# Fitting a minibinder to a UrcA family protein

The surface this binder covers is mostly helical, with aromatic and aliphatic side chains set among charged ones, and a short strand near the target's N-terminus alongside. The target is a UrcA family protein from the Rhizobium/Agrobacterium group, possibly just one domain of it.

Target sequence: MKTMVTIALGVSRLKLKPMMLPVVGFGVAFMAANAQADQLHFNLRLTVHDYARLVASSRACDTPLVPEGLKQSILDVIRMDANLDDEAIAKTMDAAVRKQRRGMPGCSRATIEVARANLNRDLTALKYSVDNQ

Starting 81-residue minibinder: QEVEIEGRKLKGTYYPEKDPDEKKDAEVEFKDGKAYLNGKEIPEKRVPVRVYYDSDLKKNILSVYVMDDDNDIIEVKEEIN

In silico complex, binder last:
Amino acid sequence: MKTMVTIALGVSRLKLKPMMLPVVGFGVAFMAANAQADQLHFNLRLTVHDYARLVASSRACDTPLVPEGLKQSILDVIRMDANLDDEAIAKTMDAAVRKQRRGMPGCSRATIEVARANLNRDLTALKYSVDNQ
Amino acid sequence: QEVEIEGRKLKGTYYPEKDPDEKKDAEVEFKDGKAYLNGKEIPEKRVPVRVYYDSDLKKNILSVYVMDDDNDIIEVKEEIN
Repeated sequence: MKTMVTIALGVSRLKLKPMMLPVVGFGVAFMAANAQADQLHFNLRLTVHDYARLVASSRACDTPLVPEGLKQSILDVIRMDANLDDEAIAKTMDAAVRKQRRGMPGCSRATIEVARANLNRDLTALKYSVDNQ
Repeated sequence: QEVEIEGRKLKGTYYPEKDPDEKKDAEVEFKDGKAYLNGKEIPEKRVPVRVYYDSDLKKNILSVYVMDDDNDIIEVKEEIN
């Protein structure tokens, strides 16, 4: 039985501001800088989460479905940002795997497929965030 | 595929970083263009939204990720058909 992963963007922010403000440029610049930093942090945490889900779910199935060197390739992206502590993040990735494994009662190929798809999207978003800090 | 998130309440559980042995409940509500985690407004951010088919439940699942003040990634879910 196949599990299909479909990514859809939620539109929780449909309530747009009803007017243009004369000082929007100044306020927008400040929001953009804060939004970039928040987005990098969020994309990093999400990447760690989905990496851990993929590794833990693959182990729950006793199968080598994790690409060789995946952890290192993620850390290579992280090292592109001198402000990120790659050694601390590597430890966090290992701890996240143990945490995710504890929450998994058994083998689920649907979980592996979702984790892989999400991680691919997370890595694209993370690379973008690092490049645009 | 687009899924309207406004007006939904989604539920999940997670293990907090501060107390990893204690599973906690999470409820995320989307209203008025904002998101609320257990009644507390969380900062406006891009919120990854996933839709997948769970073959065991024979249902499509709406899955949403949020981050709390302690940097926990929390997944909340809703069956949507």

All structures and binding effects here are computed, not measured. Each step makes substitutions in the current lead, the best design so far, and is compared with it. The lead changes only when a variant beats it.

## Step 1: E17Q

Binder loop residue Glu17 forms salt bridges with the target's Arg45 and Lys99. Does E17Q cost us any binding?

Prediction: Yes, binding weakens. The model cannot place the variant reliably. Glutamine keeps the size but drops the charge, which probably matters between these basic neighbors.

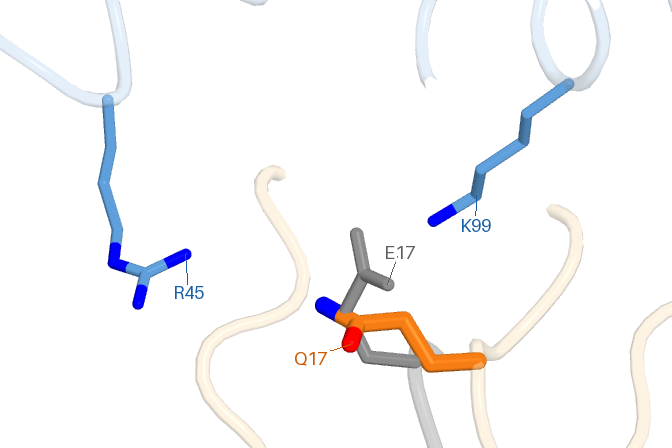
E17Q beside target Arg45 and Lys99, with the old side chain gray, the new one orange and target residues blue. In every panel, a dashed line is a polar contact in that particular model; the text follows the consensus of the predictions, so the two can differ.

## Step 2: V51A and Y53H

On binder strand 5, Val51 grazes target Met4 and Val5, while Tyr53 brushes Lys2 and Thr3. Is the V51A/Y53H variant worth pursuing?

Prediction: Not for binding, which is about unchanged. Ala51 makes a backbone hydrogen bond with target Thr3 and touches Leu16, and His53's backbone bonds to Met1. Backbone bonds need no particular side chain, which may explain the tolerance.

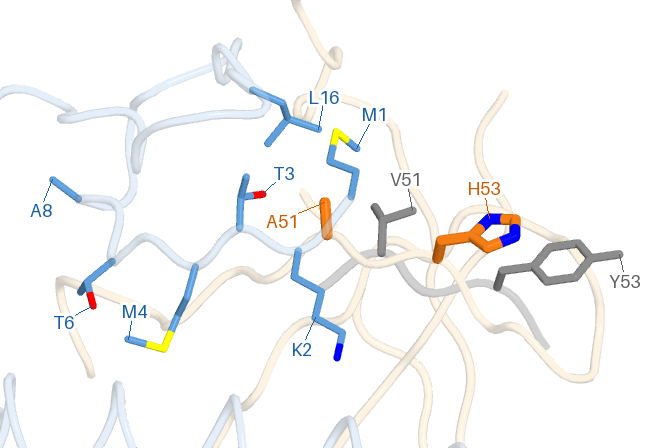
V51A and Y53H near target Met1, Lys2, Thr3, Met4 and Leu16.

## Step 3: E4D

Glu4, on binder strand 1, has no lasting contact with the target. Will the target be bound less tightly after E4D?

Prediction: No, about as tightly. The binder repositions, but the shorter acid finds no steady partner either, so little seems to be at stake.

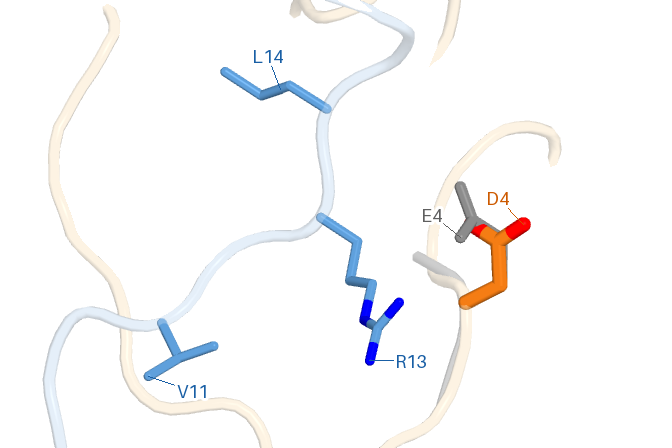
E4D with target Val11, Arg13 and Leu14.

## Step 4: V49I and I73K

Binder Val49 pairs its strand 5 backbone with target Ala8. Ile73, on strand 7, rests against target Phe42, Arg45 and His49. Do V49I and I73K cost us anything?

Prediction: Yes, much binding is lost, and no dependable complex emerges. A lysine beside target Arg45 could be repelled, though the two substitutions cannot be separated here.

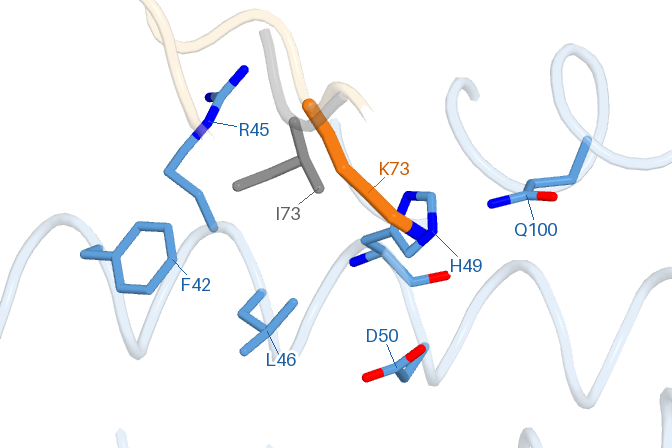
I73K, overlaid on the earlier pose, near target Phe42, Arg45 and His49.

## Step 5: I73P

Now binder Ile73 alone changes, at its seat against target Phe42, Arg45 and His49. Is I73P worth pursuing?

Prediction: No, it binds far worse, with no trustworthy placement. Proline has less reach and lacks a backbone NH, so it may disturb both the packing and the strand.

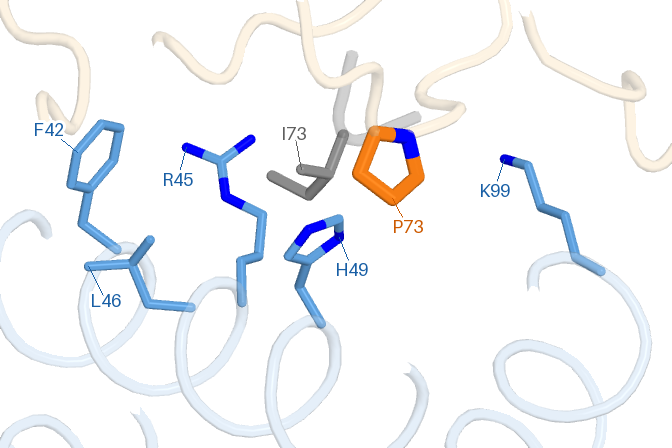
I73P facing target Phe42, Arg45, Leu46 and His49.

## Step 6: I73W

Tryptophan offers a broad ring where binder Ile73 meets those same target residues. Does I73W loosen the grip?

Prediction: Yes, greatly. The docking is again uncertain. Hydrophobicity alone is apparently not enough, and the ring may be too large for the space.

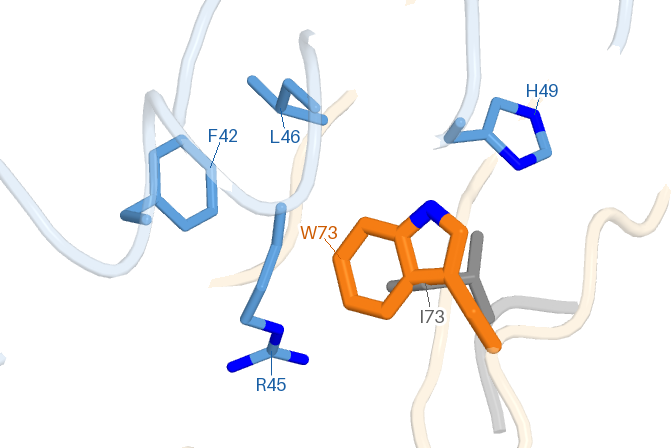
I73W among target Phe42, Arg45, Leu46 and His49.

## Step 7: E2M and Y52K

Glu2, on binder strand 1, has no regular target partner, while Tyr52 on strand 5 leans on target Val114. Is there a binding cost to E2M with Y52K?

Prediction: Yes, a large one, and the binder has no convincing position. Trading a ring for a charge beside valine is a plausible cause, but E2M may contribute.

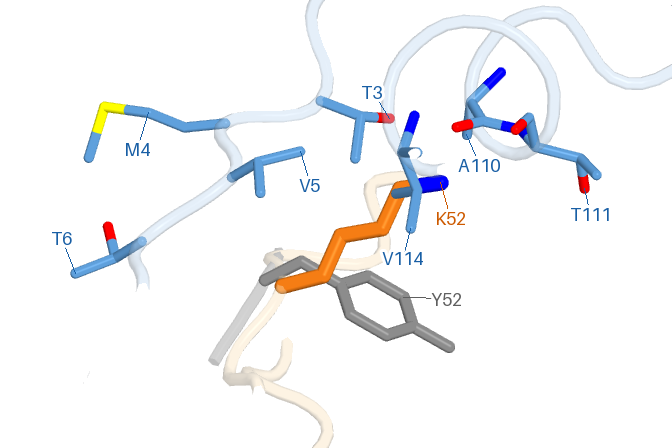
Y52K, superimposed on the earlier pose, with target Ala110, Thr111 and Val114.

## Step 8: N71Y

Asn71, on binder strand 7, lies against target His41 and Arg45. Is the N71Y variant worth pursuing?

Prediction: Not for binding; it stays about level. Tyrosine touches the same residues, while the binder shifts and its Arg46 leaves target Gln39. The site seems to have room for a ring without rewarding it.

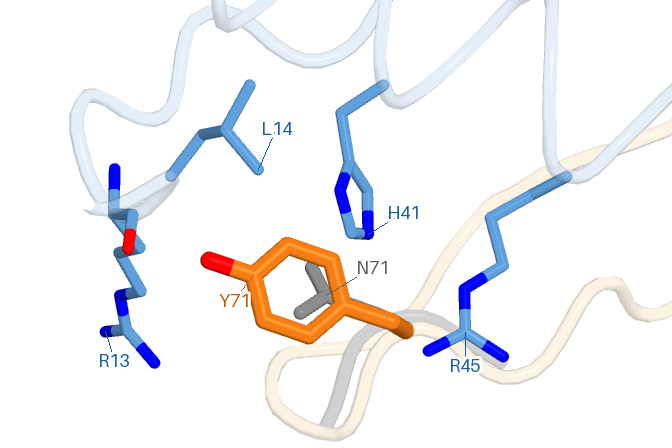
N71Y by target His41 and Arg45, with the old binder laid onto the new pose.

## Step 9: Y65W

Tyr65, on binder strand 6, nestles against target Leu46 and His49 and hydrogen-bonds to Arg53 and Asn118. Will the target be held less tightly after Y65W?

Prediction: Yes, far less tightly, and the model settles on no reliable arrangement. Tryptophan is bulkier and lacks the hydroxyl, so it probably cannot reproduce tyrosine's fit or bonding.

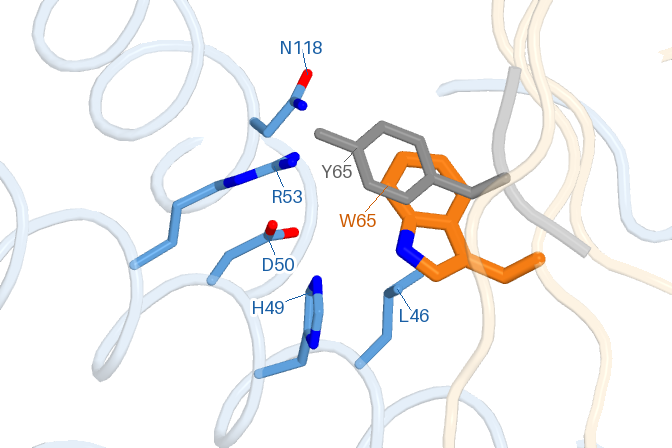
Y65W with target Leu46, His49, Arg53 and Asn118.

## Step 10: Y65L

Leucine puts a smaller, purely nonpolar side chain in place of binder Tyr65, with its packing and hydrogen bonds. Does Y65L cost us binding?

Prediction: Yes, plainly, though less than tryptophan. Its placement is also doubtful. Together, these variants suggest the site wants both tyrosine's shape and its polar tip.

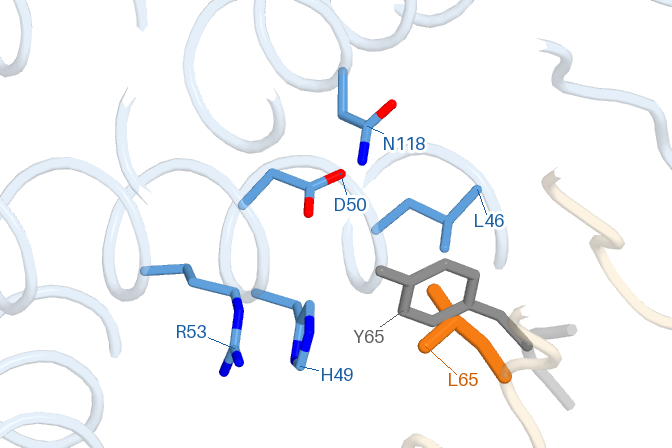
Y65L beside target Leu46, His49, Arg53 and Asn118.

## Step 11: R46H and E75K

Binder loop residue Arg46 touches target Gln39, and Glu75 on strand 7 forms a salt bridge with target Arg53. Is R46H/E75K worth taking further?

Prediction: No, it binds much worse and yields no credible complex. E75K likely turns attraction into repulsion, although its share of the loss is unknown.

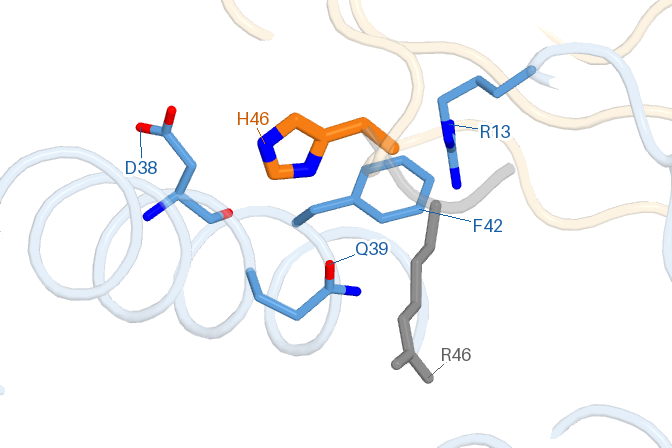
R46H, laid onto the earlier pose, near target Asp38, Gln39 and Phe42.

## Step 12: P20Y and K45H

In the binder's loops, Pro20 just skims target Arg102 and Lys45 has no consistent partner. Will the target be bound less tightly after P20Y and K45H?

Prediction: No, more tightly, and this variant becomes the current lead. The binder resettles, with Tyr20 against target Lys99 and Arg102, and His45 against Phe42. Rings can lie along long basic side chains or against other rings, so either substitution, or both, could be responsible.

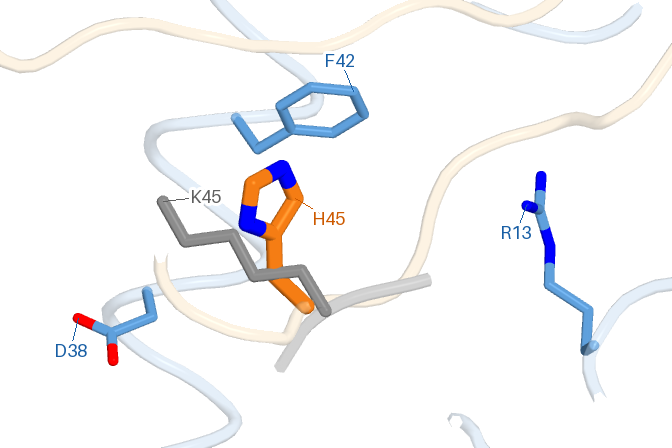
K45H with target Arg13, Asp38 and Phe42.

## Step 13: P48L

In the current lead, Pro48 on strand 5 contacts target Phe42 and Leu46. Does P48L cost us anything?

Prediction: No, it gains a great deal of binding and takes over as the lead. Leu48 keeps only the Phe42 contact, but the binder moves. Its His45 now hydrogen-bonds to target Asp38, its Arg46 forms a salt bridge there, and its Tyr15 reaches target Arg102. Links from binder Glu17 to target Lys99 and from binder Arg50 to target Asn118 disappear. Releasing proline's backbone constraint may let the neighboring loop sit better.

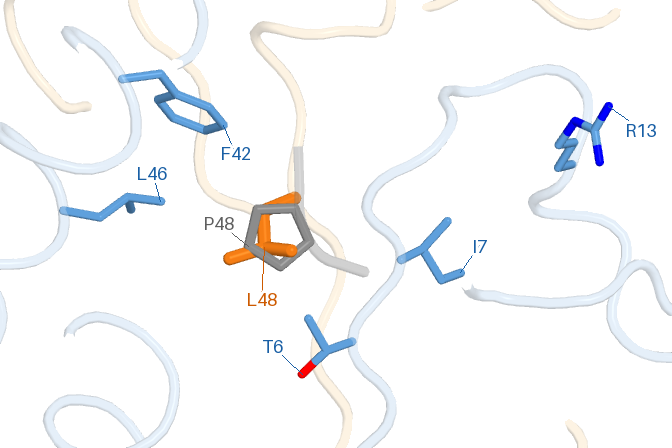
P48L near target Ile7, Phe42 and Leu46.

## Step 14: M67P

Met67, on binder strand 6, lies across target His41, Phe42 and Arg45. Is M67P worth pursuing?

Prediction: No, it binds far worse. Pro67 keeps no stable hold on the target. It probably cannot span the distance methionine covers, and may also distort the strand.

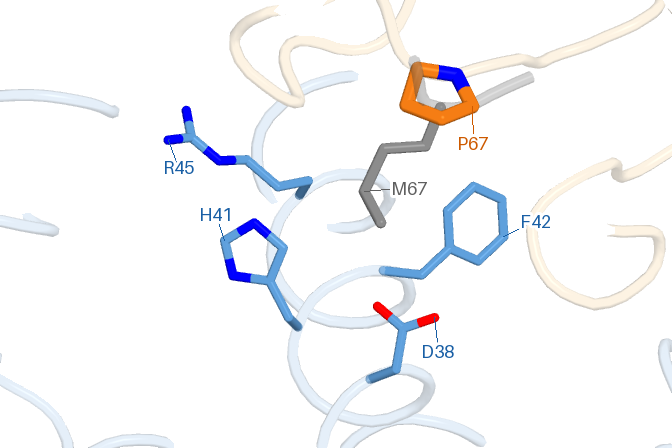
M67P opposite target His41, Phe42 and Arg45.

## Step 15: I73T

Binder Ile73 now touches target Phe42, Arg45, Leu46 and His49. Is binding any weaker after I73T?

Prediction: Yes, much weaker. Thr73 only brushes target Arg45. As the binder shifts, its Tyr15 leaves target Arg102 and its Tyr65 loses the bond to Asn118. Threonine is branched like isoleucine, but seems too short and polar to fill this spot.

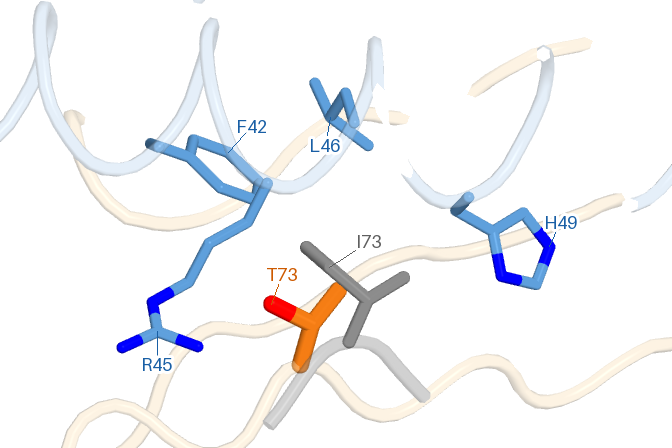
I73T with target Phe42, Arg45, Leu46 and His49.

## Step 16: L48Q

Binder Leu48 sits against target Phe42. Do we give up any binding with L48Q?

Prediction: No, binding roughly holds, and the lead keeps leucine. Gln48 also touches Phe42. Binder His45 picks up target Ala35 and binder Arg50 regains Asn118, while binder Tyr15 and Tyr65 lose target Arg102 and His49, respectively. Since a polar residue serves as well, the earlier gain likely came from removing proline.

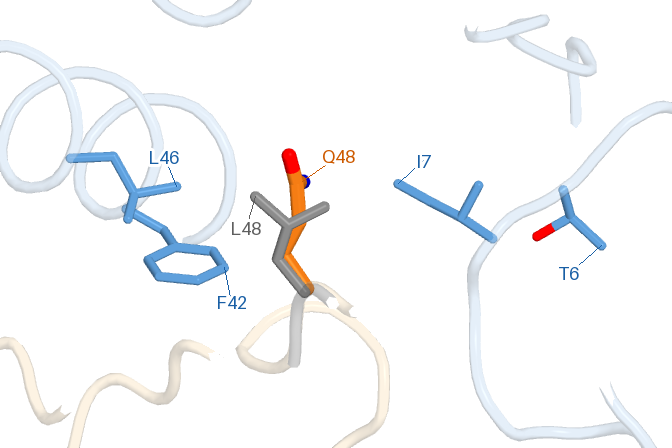
L48Q beside target Ile7, Phe42 and Leu46.

## Step 17: D56N and N71F

Binder loop residue Asp56 hydrogen-bonds to target Ser108, and binder Asn71 has a backbone hydrogen bond with target Arg45. Is D56N/N71F worth pursuing?

Prediction: Not for binding, which hardly changes. Both bonds go, leaving Asn56 grazing target Ala110 and Phe71 against His41. The bonds may be dispensable, or the ring may offset their loss.

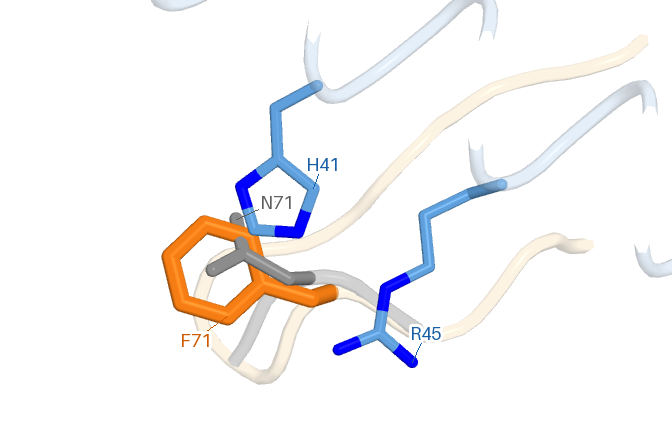
N71F next to target His41 and Arg45.

## Step 18: D21S

Binder loop residue Asp21 forms a salt bridge with target Arg102. Will the target be held less tightly after D21S?

Prediction: No, about equally tightly. Ser21 scarcely reaches Arg102, while binder Val49, Arg50 and Tyr53 gain contacts with target Leu9, Thr6 and Lys2, respectively. These may compensate, or the bridge may be worth little.

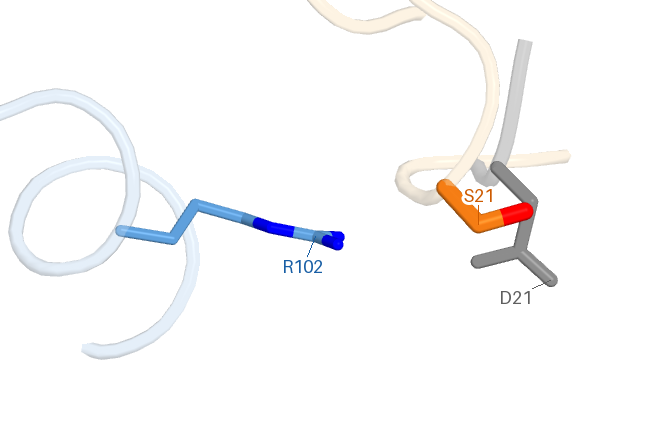
D21S beside target Arg102.

## Step 19: V51P

In the current lead, Val51 on strand 5 has no persistent target contact. Does V51P carry a binding cost?

Prediction: No, binding improves, making this the new lead. Pro51 finds no steady partner either, but the binder moves. Its Ile5, His45 and Arg50 gain contacts with target Val5, Ala35 and Arg121, respectively, and its Lys77 no longer sits close to the like-charged target Arg53. The effect appears indirect, and local contacts do not explain it.

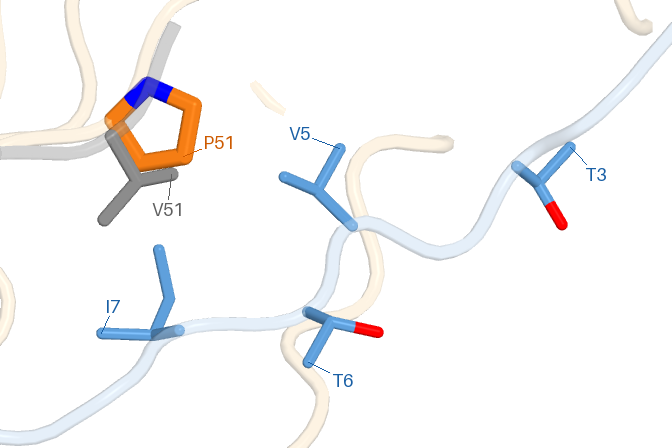
V51P near target Thr3, Val5, Thr6 and Ile7.

## The resulting design

The best design carries P20Y, K45H, P48L and V51P. It is predicted to bind far better than the start, with a confidently modelled interface.

Final sequence: QEVEIEGRKLKGTYYPEKDYDEKKDAEVEFKDGKAYLNGKEIPEHRVLVRPYYDSDLKKNILSVYVMDDDNDIIEVKEEIN

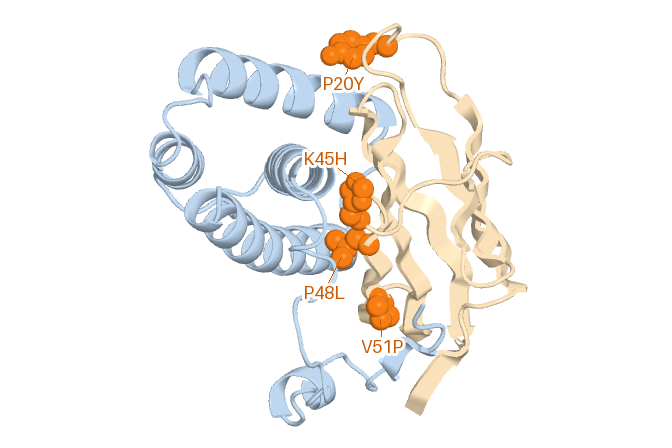
The final complex, with the target pale blue, the binder pale orange and the changed side chains as orange spheres.

## What this target wants

The predictions favor close packing against the target helix running from His41 to Arg53. Binder position 73 wants isoleucine's medium-sized nonpolar shape, and fares badly with proline, tryptophan or threonine. Position 67 does well with methionine's reach and poorly with proline. Position 65 wants tyrosine, which combines packing with hydrogen bonds to target Arg53 and Asn118.

Around that core, they favor an acid at binder position 17, facing target Arg45. Binder Glu75 and Tyr52 also look worth keeping, though lysine was tried at each only alongside another substitution. Binder Tyr20 and His45 help as a pair, ending up against target Lys99 and Arg102, and Ala35 and Asp38, respectively.

Proline depends on its setting: the predictions favor it at binder position 51 but prefer leucine or glutamine at 48. Binder positions 4, 21, 53, 56 and 71 tolerate the substitutions tried, with no predicted gain in binding.